Which side chains suit this target? A nanobody against a small helix-and-strand protein

The surface covered here is a patch where two helices meet the edge of some strands, with greasy side chains in the middle and charged ones around them. It belongs to an 8.6 kDa protein, whose sequence may be one domain of something larger. The binder is a nanobody, a single antibody domain that reaches its target mainly through three loops, CDR1, CDR2 and CDR3.

Target sequence: MTKYLVEICTFHGPTRQRRWHRVHQGGSRVECQRWVEELVAVFPTEEEARRSFGLTRERARQVYRIRGVRA
Starting binder sequence: QVQLVESGGGLVQAGGSLRLSCAASGRSFRFYSMGWFRQAPGKEREFVAAINYSGDTTYYADSVKGRFTISRDNAKNTVYLQMNSLKPEDTAVYYCAAKILGGLGGDGENYAYWGQGTQVTVSS

Structure prediction before any mutation:
């Protein structure tokens, strides 16, 4: 059975190395896309988003990926 | 934003139990990872327990493993700390804290929202 992961990219360290963080999994790509839109809609402030992820609300919308994995 | 209100503190004898509650107000509690911290007089605030936004991963300080259990009820927007086998050294003000998503590493640095605290006193 295929599951789908939502991952958010942050940049870490002085070289701005990419790190991907799983933040959700779902049963379909459509469900995961909906989950991302719900999250982005409730991001509190740019400061809080940066503190939680190192991301702004707008950047969070732009640096996620959804990928399928075997369960 | 989310506002956090702790309750359930009090005076209890060593060996006893208490259950702390943290009621969250605001939207989308399901996207918040939650933690409990405590601070005894004259000491630095220390991490106690955390639960991720989905509830499937928990993490505990070594000093409370096996005695304390963190849980959440997303339908009631509430996180709980069940404290068993209490010791005098558990005496502290306990704080509930929240952050949007994030890992549970036990670090307190990324929590954006904090409650006012509830006093727990464990007598000998």
């Amino acid at each position: 059975m295929t599951k789908y992961l939502v991952e958010i990219c942050t940049f870490h360290g002085p070289t701005r190395q990419r790190r991907w963080h799983r933040v959700h999994q779902g049963g379909s790509r459509v469900e995961c896309q909906r989950w991302v839109e719900e999250l982005v809609a409730v991001f509190p402030t740019e400061e809080e988003a940066r503190r939680s992820f190192g991301l702004t609300r707008e950047r969070a919308r732009q640096v996620y990926r959804i990928r399928g994995v075997r369960a | 934003q989310v506002q956090l209100v702790e309750s359930g503190g009090g005076l209890v004898q060593a060996g006893g139990s208490l259950r702390l509650s943290c009621a969250a107000s605001g939207r989308s509690f399901r996207f918040y990872s939650m933690g409990w911290f405590r601070q005894a007089p004259g000491k630095e605030r220390e991490f106690v327990a955390a639960i991720n936004y989905s509830g499937d991963t928990t993490y505990y300080a070594d000093s409370v493993k096996g005695r304390f259990t963190i849980s959440r009820d997303n339908a009631k927007n509430t996180v709980y700390l069940q404290m068993n086998s209490l010791k005098p050294e558990d005496t502290a003000v306990y704080y509930c804290a929240a952050k949007i998503l994030g890992g549970l590493g036990g670090d307190g640095e990324n929590y954006a929202y904090w409650g006012q605290g509830t006093q727990v006193t464990v007598s000998s």

Residues are numbered sequentially along each chain. On the target, Trp35, Leu39, Val42 and Phe43 form much of the greasy center, Val23 lies on a neighboring strand, and Glu38, Glu48, Arg22 and Arg51 supply charge. Every structure and every effect on binding described here was computed by a structure prediction model, not measured. The starting design had no confidently predicted placement on the target, so its contacts are unknown.

Here Ile100Val/Leu104Phe/Ala112Arg, all in CDR3, is examined. Binding to the target is predicted to be enhanced by it, and the mutant became the best design so far. Val100 packed against target Phe43, Phe104 lay against Thr10, His21 and Val23, and Arg112 just reached Glu48. The broad aromatic ring of Phe104 probably helped cover the strands, but the three mutations were not separated.

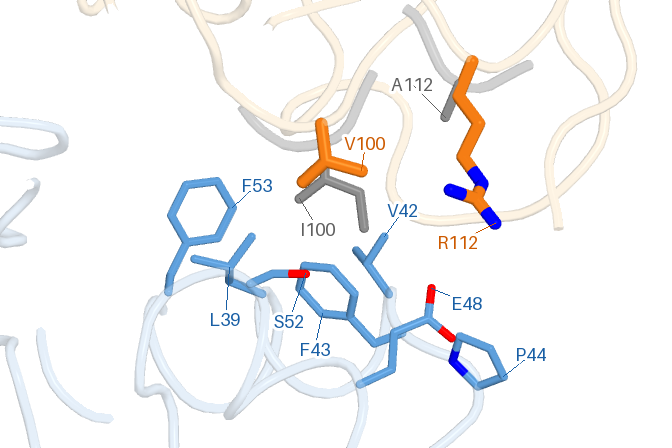
Close-up of Ile100Val and Ala112Arg, with the old side chains gray, the new ones orange, and target residues Leu39, Val42, Phe43, Pro44, Glu48, Ser52 and Phe53 blue. Only one of the repeated predictions is pictured each time, with dashes for its possible hydrogen bonds; the description keeps to bonds found in a majority of the models.

Here Leu101Pro/Gly103Pro lowers predicted binding, so the best design so far was kept. Leu101, in CDR3, had packed on target Leu39 and Phe53, while Gly103 had no steady contact. With both prolines the model no longer placed the binder confidently. Proline is rigid, and may not have suited the loop shape this pose needed.

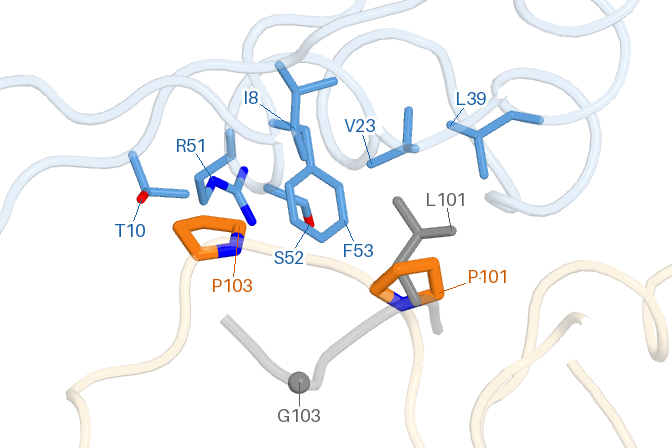
Close-up of Leu101Pro and Gly103Pro, laid onto the earlier design's pose, with target residues Ile8, Thr10, Val23, Leu39, Arg51, Ser52 and Phe53.

The Arg30Gln/Tyr32Phe/Arg112Asn variant of this binder is predicted to be a far weaker binder than the best design so far, and was dropped. In CDR1, Arg30 had formed a salt bridge with target Glu38 and Tyr32 had packed on Val42; in CDR3, Arg112 had only brushed Glu48. Confident placement was lost. Glutamine has no charge to pair with Glu38, a likely part of the damage, though the mutations came together.

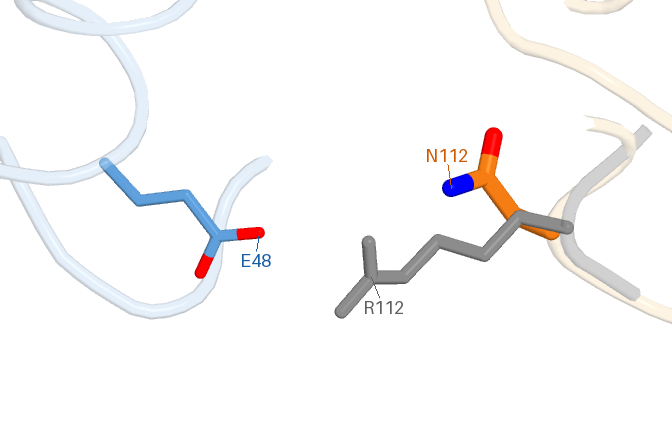
Close-up of Arg112Asn, laid onto the earlier design's pose, with target residue Glu48.

For the binder carrying Arg30Gln/Leu101Ile/Phe104Ser, the predicted association with the target is strongly disfavored relative to the best design so far, which stayed in place. The mutant gave up the Arg30 salt bridge with Glu38, the packing of Leu101 on Leu39 and Phe53, and that of Phe104 on Thr10, His21 and Val23, with no confident placement to replace them. Serine is too small and polar to stand in for a phenylalanine ring, but the blame cannot be divided.

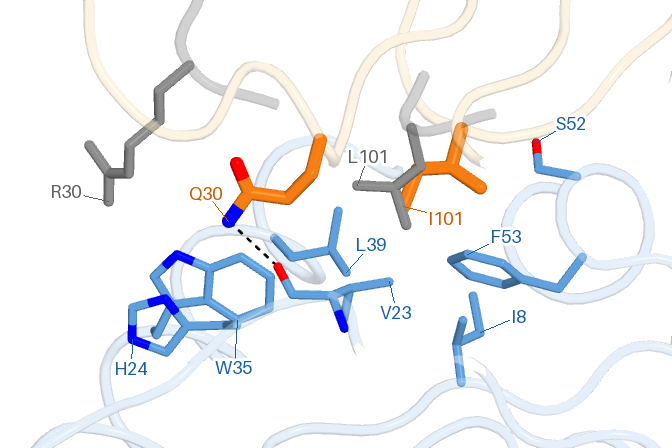
Close-up of Leu101Ile and Arg30Gln, with target residues Ile8, Val23, His24, Trp35, Leu39, Ser52 and Phe53.

The Phe31Val/Phe104Ser/Arg112Tyr variant is set against the best design so far, and its predicted binding to the target is found to be far inferior. It was not carried forward. Phe31, in CDR1, had packed on target Trp35, Glu38, Leu39 and Val42, right at the greasy center. Valine is smaller and lacks the aromatic ring, so it probably filled that site poorly. Phe104 was lost as well, and the model had no confident placement.

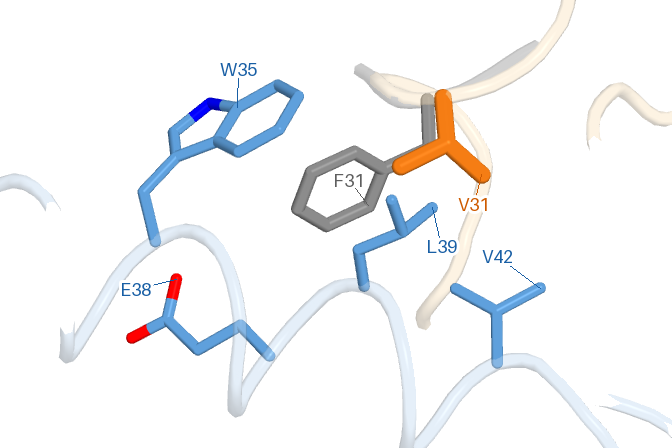
Close-up of Phe31Val, laid onto the earlier design's pose, with target residues Trp35, Glu38, Leu39 and Val42.

Here Leu101Pro/Gly108Glu is examined. Binding to the target is predicted to be diminished by it, and the best design so far was unchanged. Leu101 had been packing on Leu39 and Phe53, whereas Gly108, further along CDR3, had no steady contact. Confident placement disappeared again. Losing leucine's greasy side chain may have contributed; what Glu108 did is unclear.

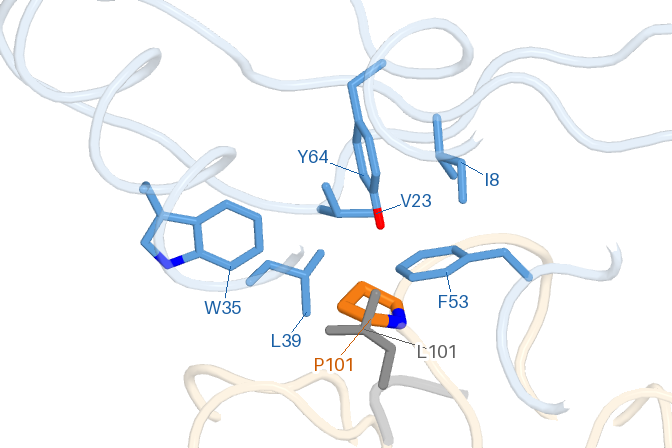
Close-up of Leu101Pro, with target residues Ile8, Val23, Trp35, Leu39, Phe53 and Tyr64.

Here Ser28Gly/Leu101Pro/Gly103Pro raises predicted binding, and the mutant became the best design so far. The binder settled into a shifted pose. Pro101 packed on target Val23, Trp35 and Leu39, with its backbone hydrogen-bonded to Tyr64, and Pro103 packed on Thr10 and His21. Arg27 gained a salt bridge with Glu48. Only Ser28Gly, in CDR1, separates this mutant from the earlier double-proline one, yet residue 28 merely grazed Val42 before and after, so the contacts do not explain its effect.

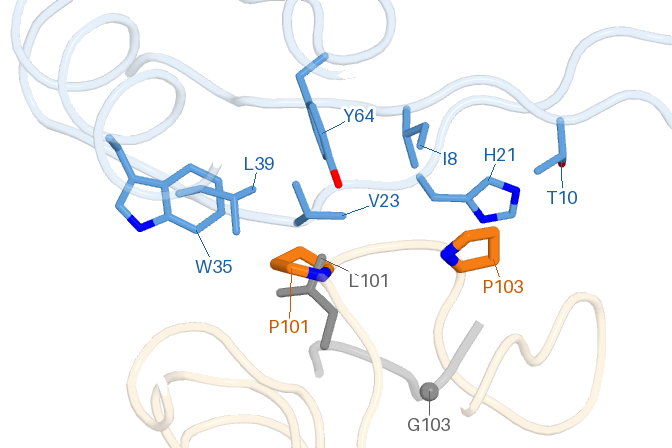
Close-up of Leu101Pro and Gly103Pro, with target residues Ile8, Thr10, His21, Val23, Trp35, Leu39 and Tyr64.

The Tyr32Phe/Arg112Leu variant is predicted to be a weaker binder than the best design so far, so it was set aside. In the shifted pose Tyr32 packed on target Phe43 and Arg112 on Ser52, and both replacements kept those contacts. Elsewhere, the Arg27 salt bridge with Glu48 and the packing of Tyr53 on Trp35 were lost. Losing a charge pair may account for some of the drop, but neither mutation can be singled out.

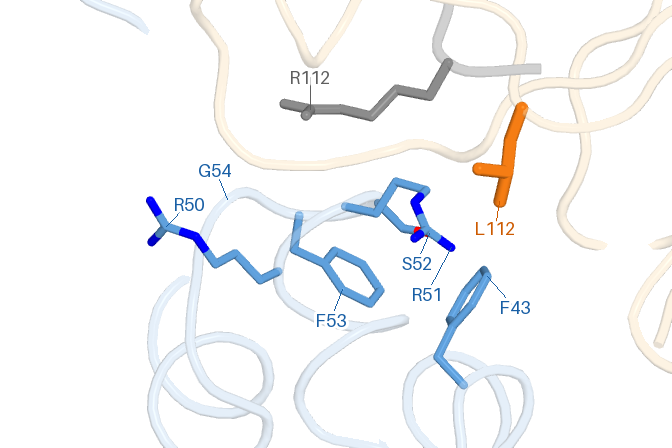
Close-up of Arg112Leu, with target residues Phe43, Arg50, Arg51, Ser52, Phe53 and Gly54.

For the binder carrying Gly102Leu/Tyr113Phe, the modelled association with the target is strongly disfavored relative to the best design so far, which was retained. Tyr113, at the end of CDR3, had packed on Arg51 and Ser52 and hydrogen-bonded to Ser52; Phe113 only grazed Ser52. Phenylalanine lacks the hydroxyl group, which probably explains the lost hydrogen bond. Leu102 made only light contacts, as Gly102 had, and its share is unknown.

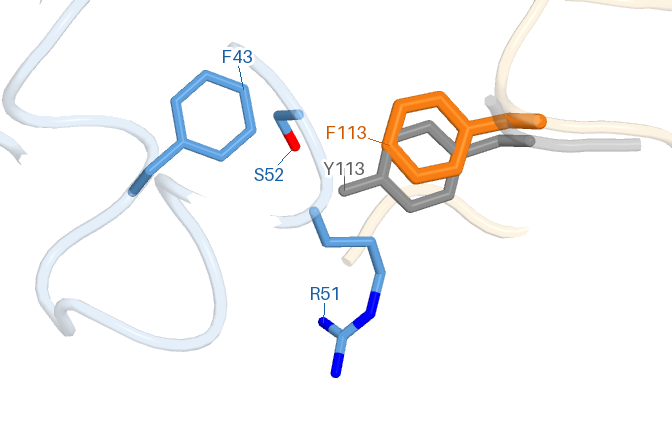
Close-up of Tyr113Phe, with target residues Phe43, Arg51 and Ser52.

The Tyr53His/Pro101Val variant is set against the best design so far, and its predicted binding to the target is found to be far inferior. It went no further. In CDR2, Tyr53 had hydrogen-bonded to target His24 and packed on His24 and Trp35; His53 instead packed on Val23 and hydrogen-bonded to its backbone. Val101 kept only Val23, losing Trp35, Leu39 and the backbone hydrogen bond to Tyr64. That shrunken greasy contact is a plausible cause, though His53 may share it.

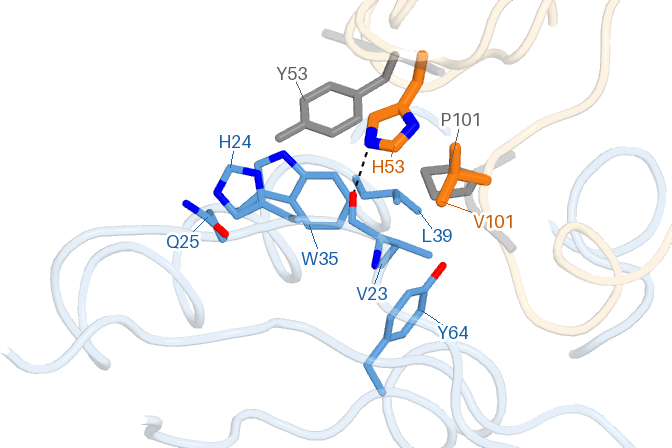
Close-up of Pro101Val and Tyr53His, with target residues Val23, His24, Gln25, Trp35, Leu39 and Tyr64.

Here Arg27Ser/Gly28Val is examined. Binding to the target is predicted to be greatly diminished by it, and the best design so far stood. Arg27, in CDR1, had bridged to target Glu48, hydrogen-bonded to the backbone of Val42 and packed on Pro44. Confident placement was lost. Serine is short and uncharged, so it could not be expected to replace those contacts; the effect of Val28 was not isolated.

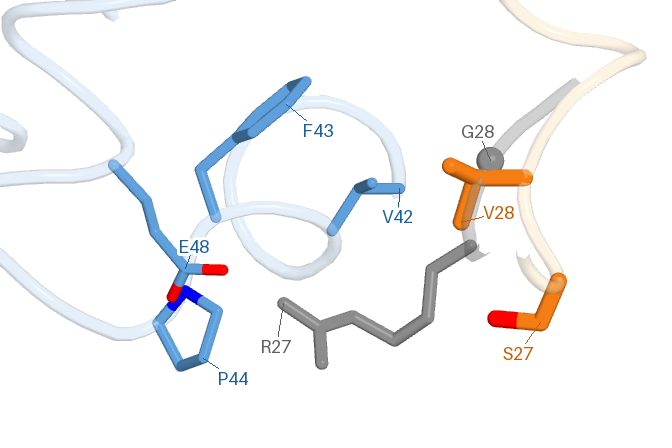
Close-up of Arg27Ser and Gly28Val, laid onto the earlier design's pose, with target residues Val42, Phe43, Pro44 and Glu48.

Here Phe31Leu/Gly102Ala sharply lowers predicted binding, and it was not adopted. Phe31 still covered target Trp35, Glu38, Leu39 and Val42, while Gly102 only grazed Ile8 and Val23. Neither replacement had a confident placement. Leucine is greasy but not aromatic, which suggests that greasiness alone may not be enough at position 31.

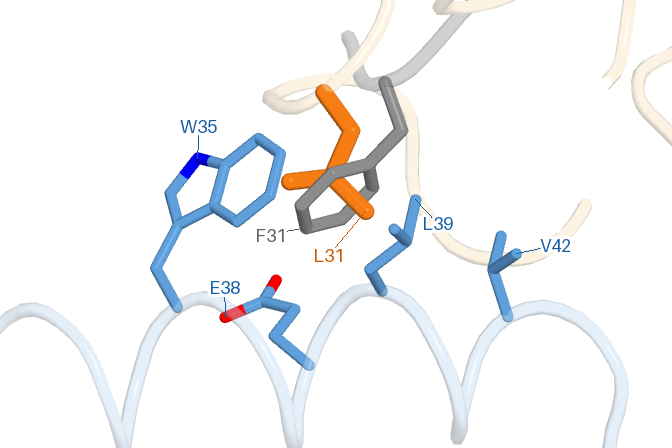
Close-up of Phe31Leu, with target residues Trp35, Glu38, Leu39 and Val42.

The Tyr53Asn/Gly108Glu variant is predicted to be a stronger binder than the best design so far, and took its place. Asn53 gave up Tyr53's contacts with target His24 and Trp35 for a hydrogen bond to the backbone of Val23. Its small polar side chain appears adequate here. Glu108 made no steady contact, so any contribution from it is not visible in the interface.

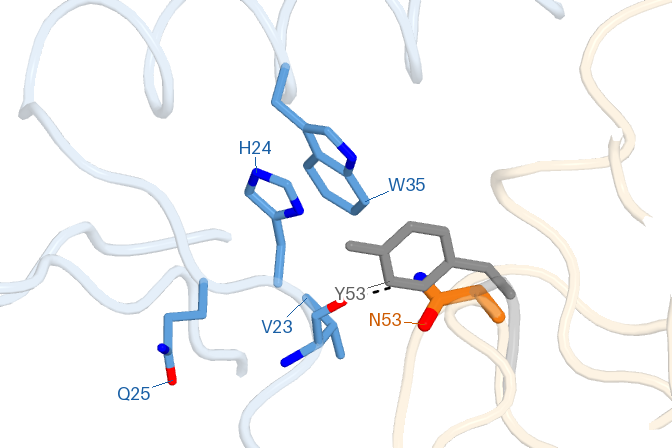
Close-up of Tyr53Asn, with target residues Val23, His24, Gln25 and Trp35.

For the binder carrying Phe31Ile/Tyr32His, the computed association with the target is strongly disfavored relative to the best design so far, which was kept. These CDR1 neighbors had covered the greasy center together, Phe31 on Trp35, Glu38, Leu39 and Val42, and Tyr32 on Phe43. The mutant had no confident placement. Isoleucine lacks phenylalanine's flat ring, a likely handicap, but His32 may have added to it.

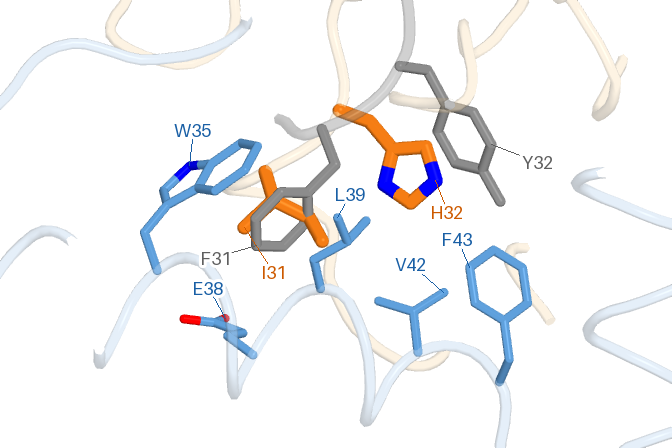
Close-up of Phe31Ile and Tyr32His, with target residues Trp35, Glu38, Leu39, Val42 and Phe43.

The Arg27Asn/Arg112Asp variant is set against the best design so far, and its predicted binding to the target is found to be inferior. It was discarded. Arg27 had by now lost its salt bridge, but still packed on target Val42 and Pro44 and hydrogen-bonded to the Val42 backbone; Asn27 only grazed Val42. Asparagine is shorter, which probably cost it those contacts. Residue 112 touched Arg51 and Ser52 lightly in both forms.

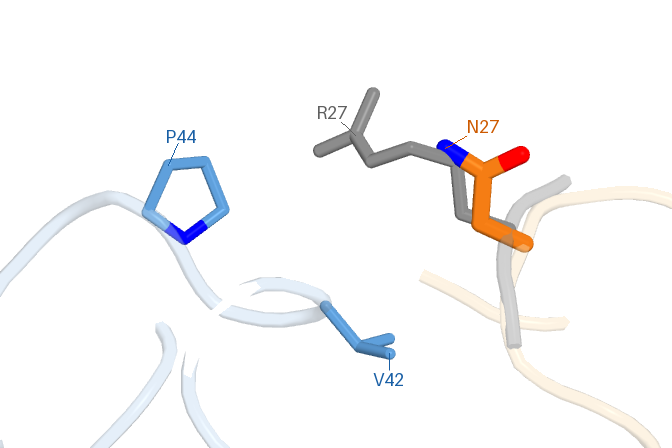
Close-up of Arg27Asn, with target residues Val42 and Pro44.

Here Ser33Asp/Asn110Asp is examined. Binding to the target is predicted to be enhanced by it, and the mutant became the best design so far. Neither position, one in CDR1 and one in CDR3, had a steady contact before or after. Elsewhere, Asp56 gained a salt bridge with target Arg22, and Tyr113 packed on Arg51. Added negative charge may suit this arginine-rich target at a distance, but the contacts do not prove it.

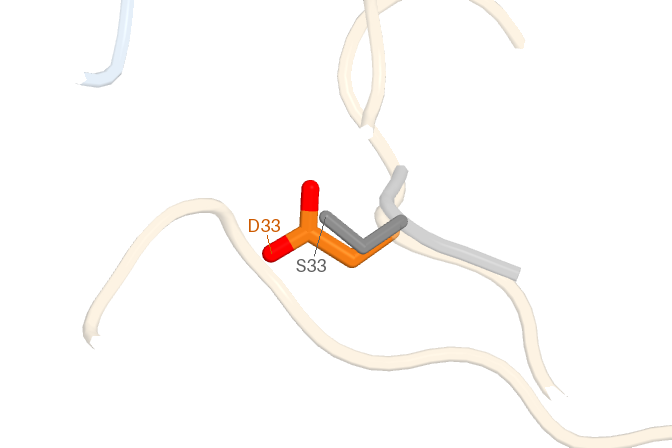
Close-up of Ser33Asp, with no target residue close enough to be drawn.

That mutant is the overall best, with predicted binding far better than the starting design's and a confidently predicted interface.

Final binder sequence: QVQLVESGGGLVQAGGSLRLSCAASGRGFRFYDMGWFRQAPGKEREFVAAINNSGDTTYYADSVKGRFTISRDNAKNTVYLQMNSLKPEDTAVYYCAAKVPGPFGGDEEDYRYWGQGTQVTVSS

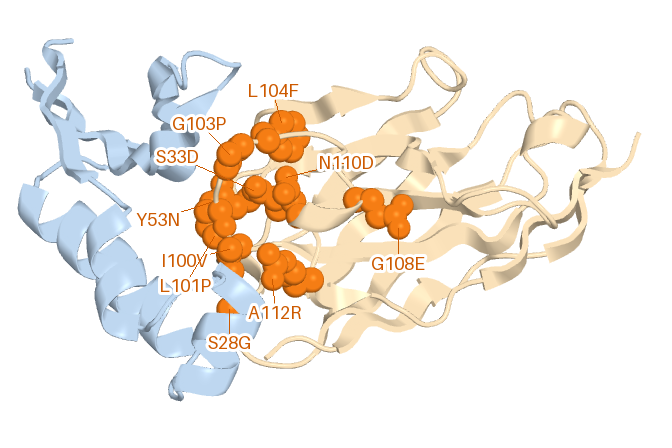
The whole final complex, with the target pale blue, the binder pale orange, and the side chains that differ from the start shown as orange spheres.

What the predictions favor for this target is an aromatic anchor in a ring of charge and polarity. Position 31 wants phenylalanine over Trp35, Leu39 and Val42: valine, leucine and isoleucine each came with a large predicted loss, though always alongside another mutation. Position 30 wants a positive charge facing Glu38, and position 27 a long arginine along Val42. Tyrosine is the safer choice at 32, beside Phe43, and at 113, where it can both pack and hydrogen-bond near Arg51 and Ser52.

In CDR3, proline at 101 and 103 suits the final pose, but the same pair was predicted to do worse without Ser28Gly, so these positions are best treated as a set. Val100 complements them against Phe43 and Phe53. At 53, a small polar asparagine that reaches the Val23 backbone is enough. Arginine at 112 remains preferable to the replacements tried, though none was tested alone. Acidic residues near Arg22, or at the loop positions that accepted them here, are worth considering. The things to avoid are trimming the ring at 31, removing the charge at 30, and shortening the side chain at 27.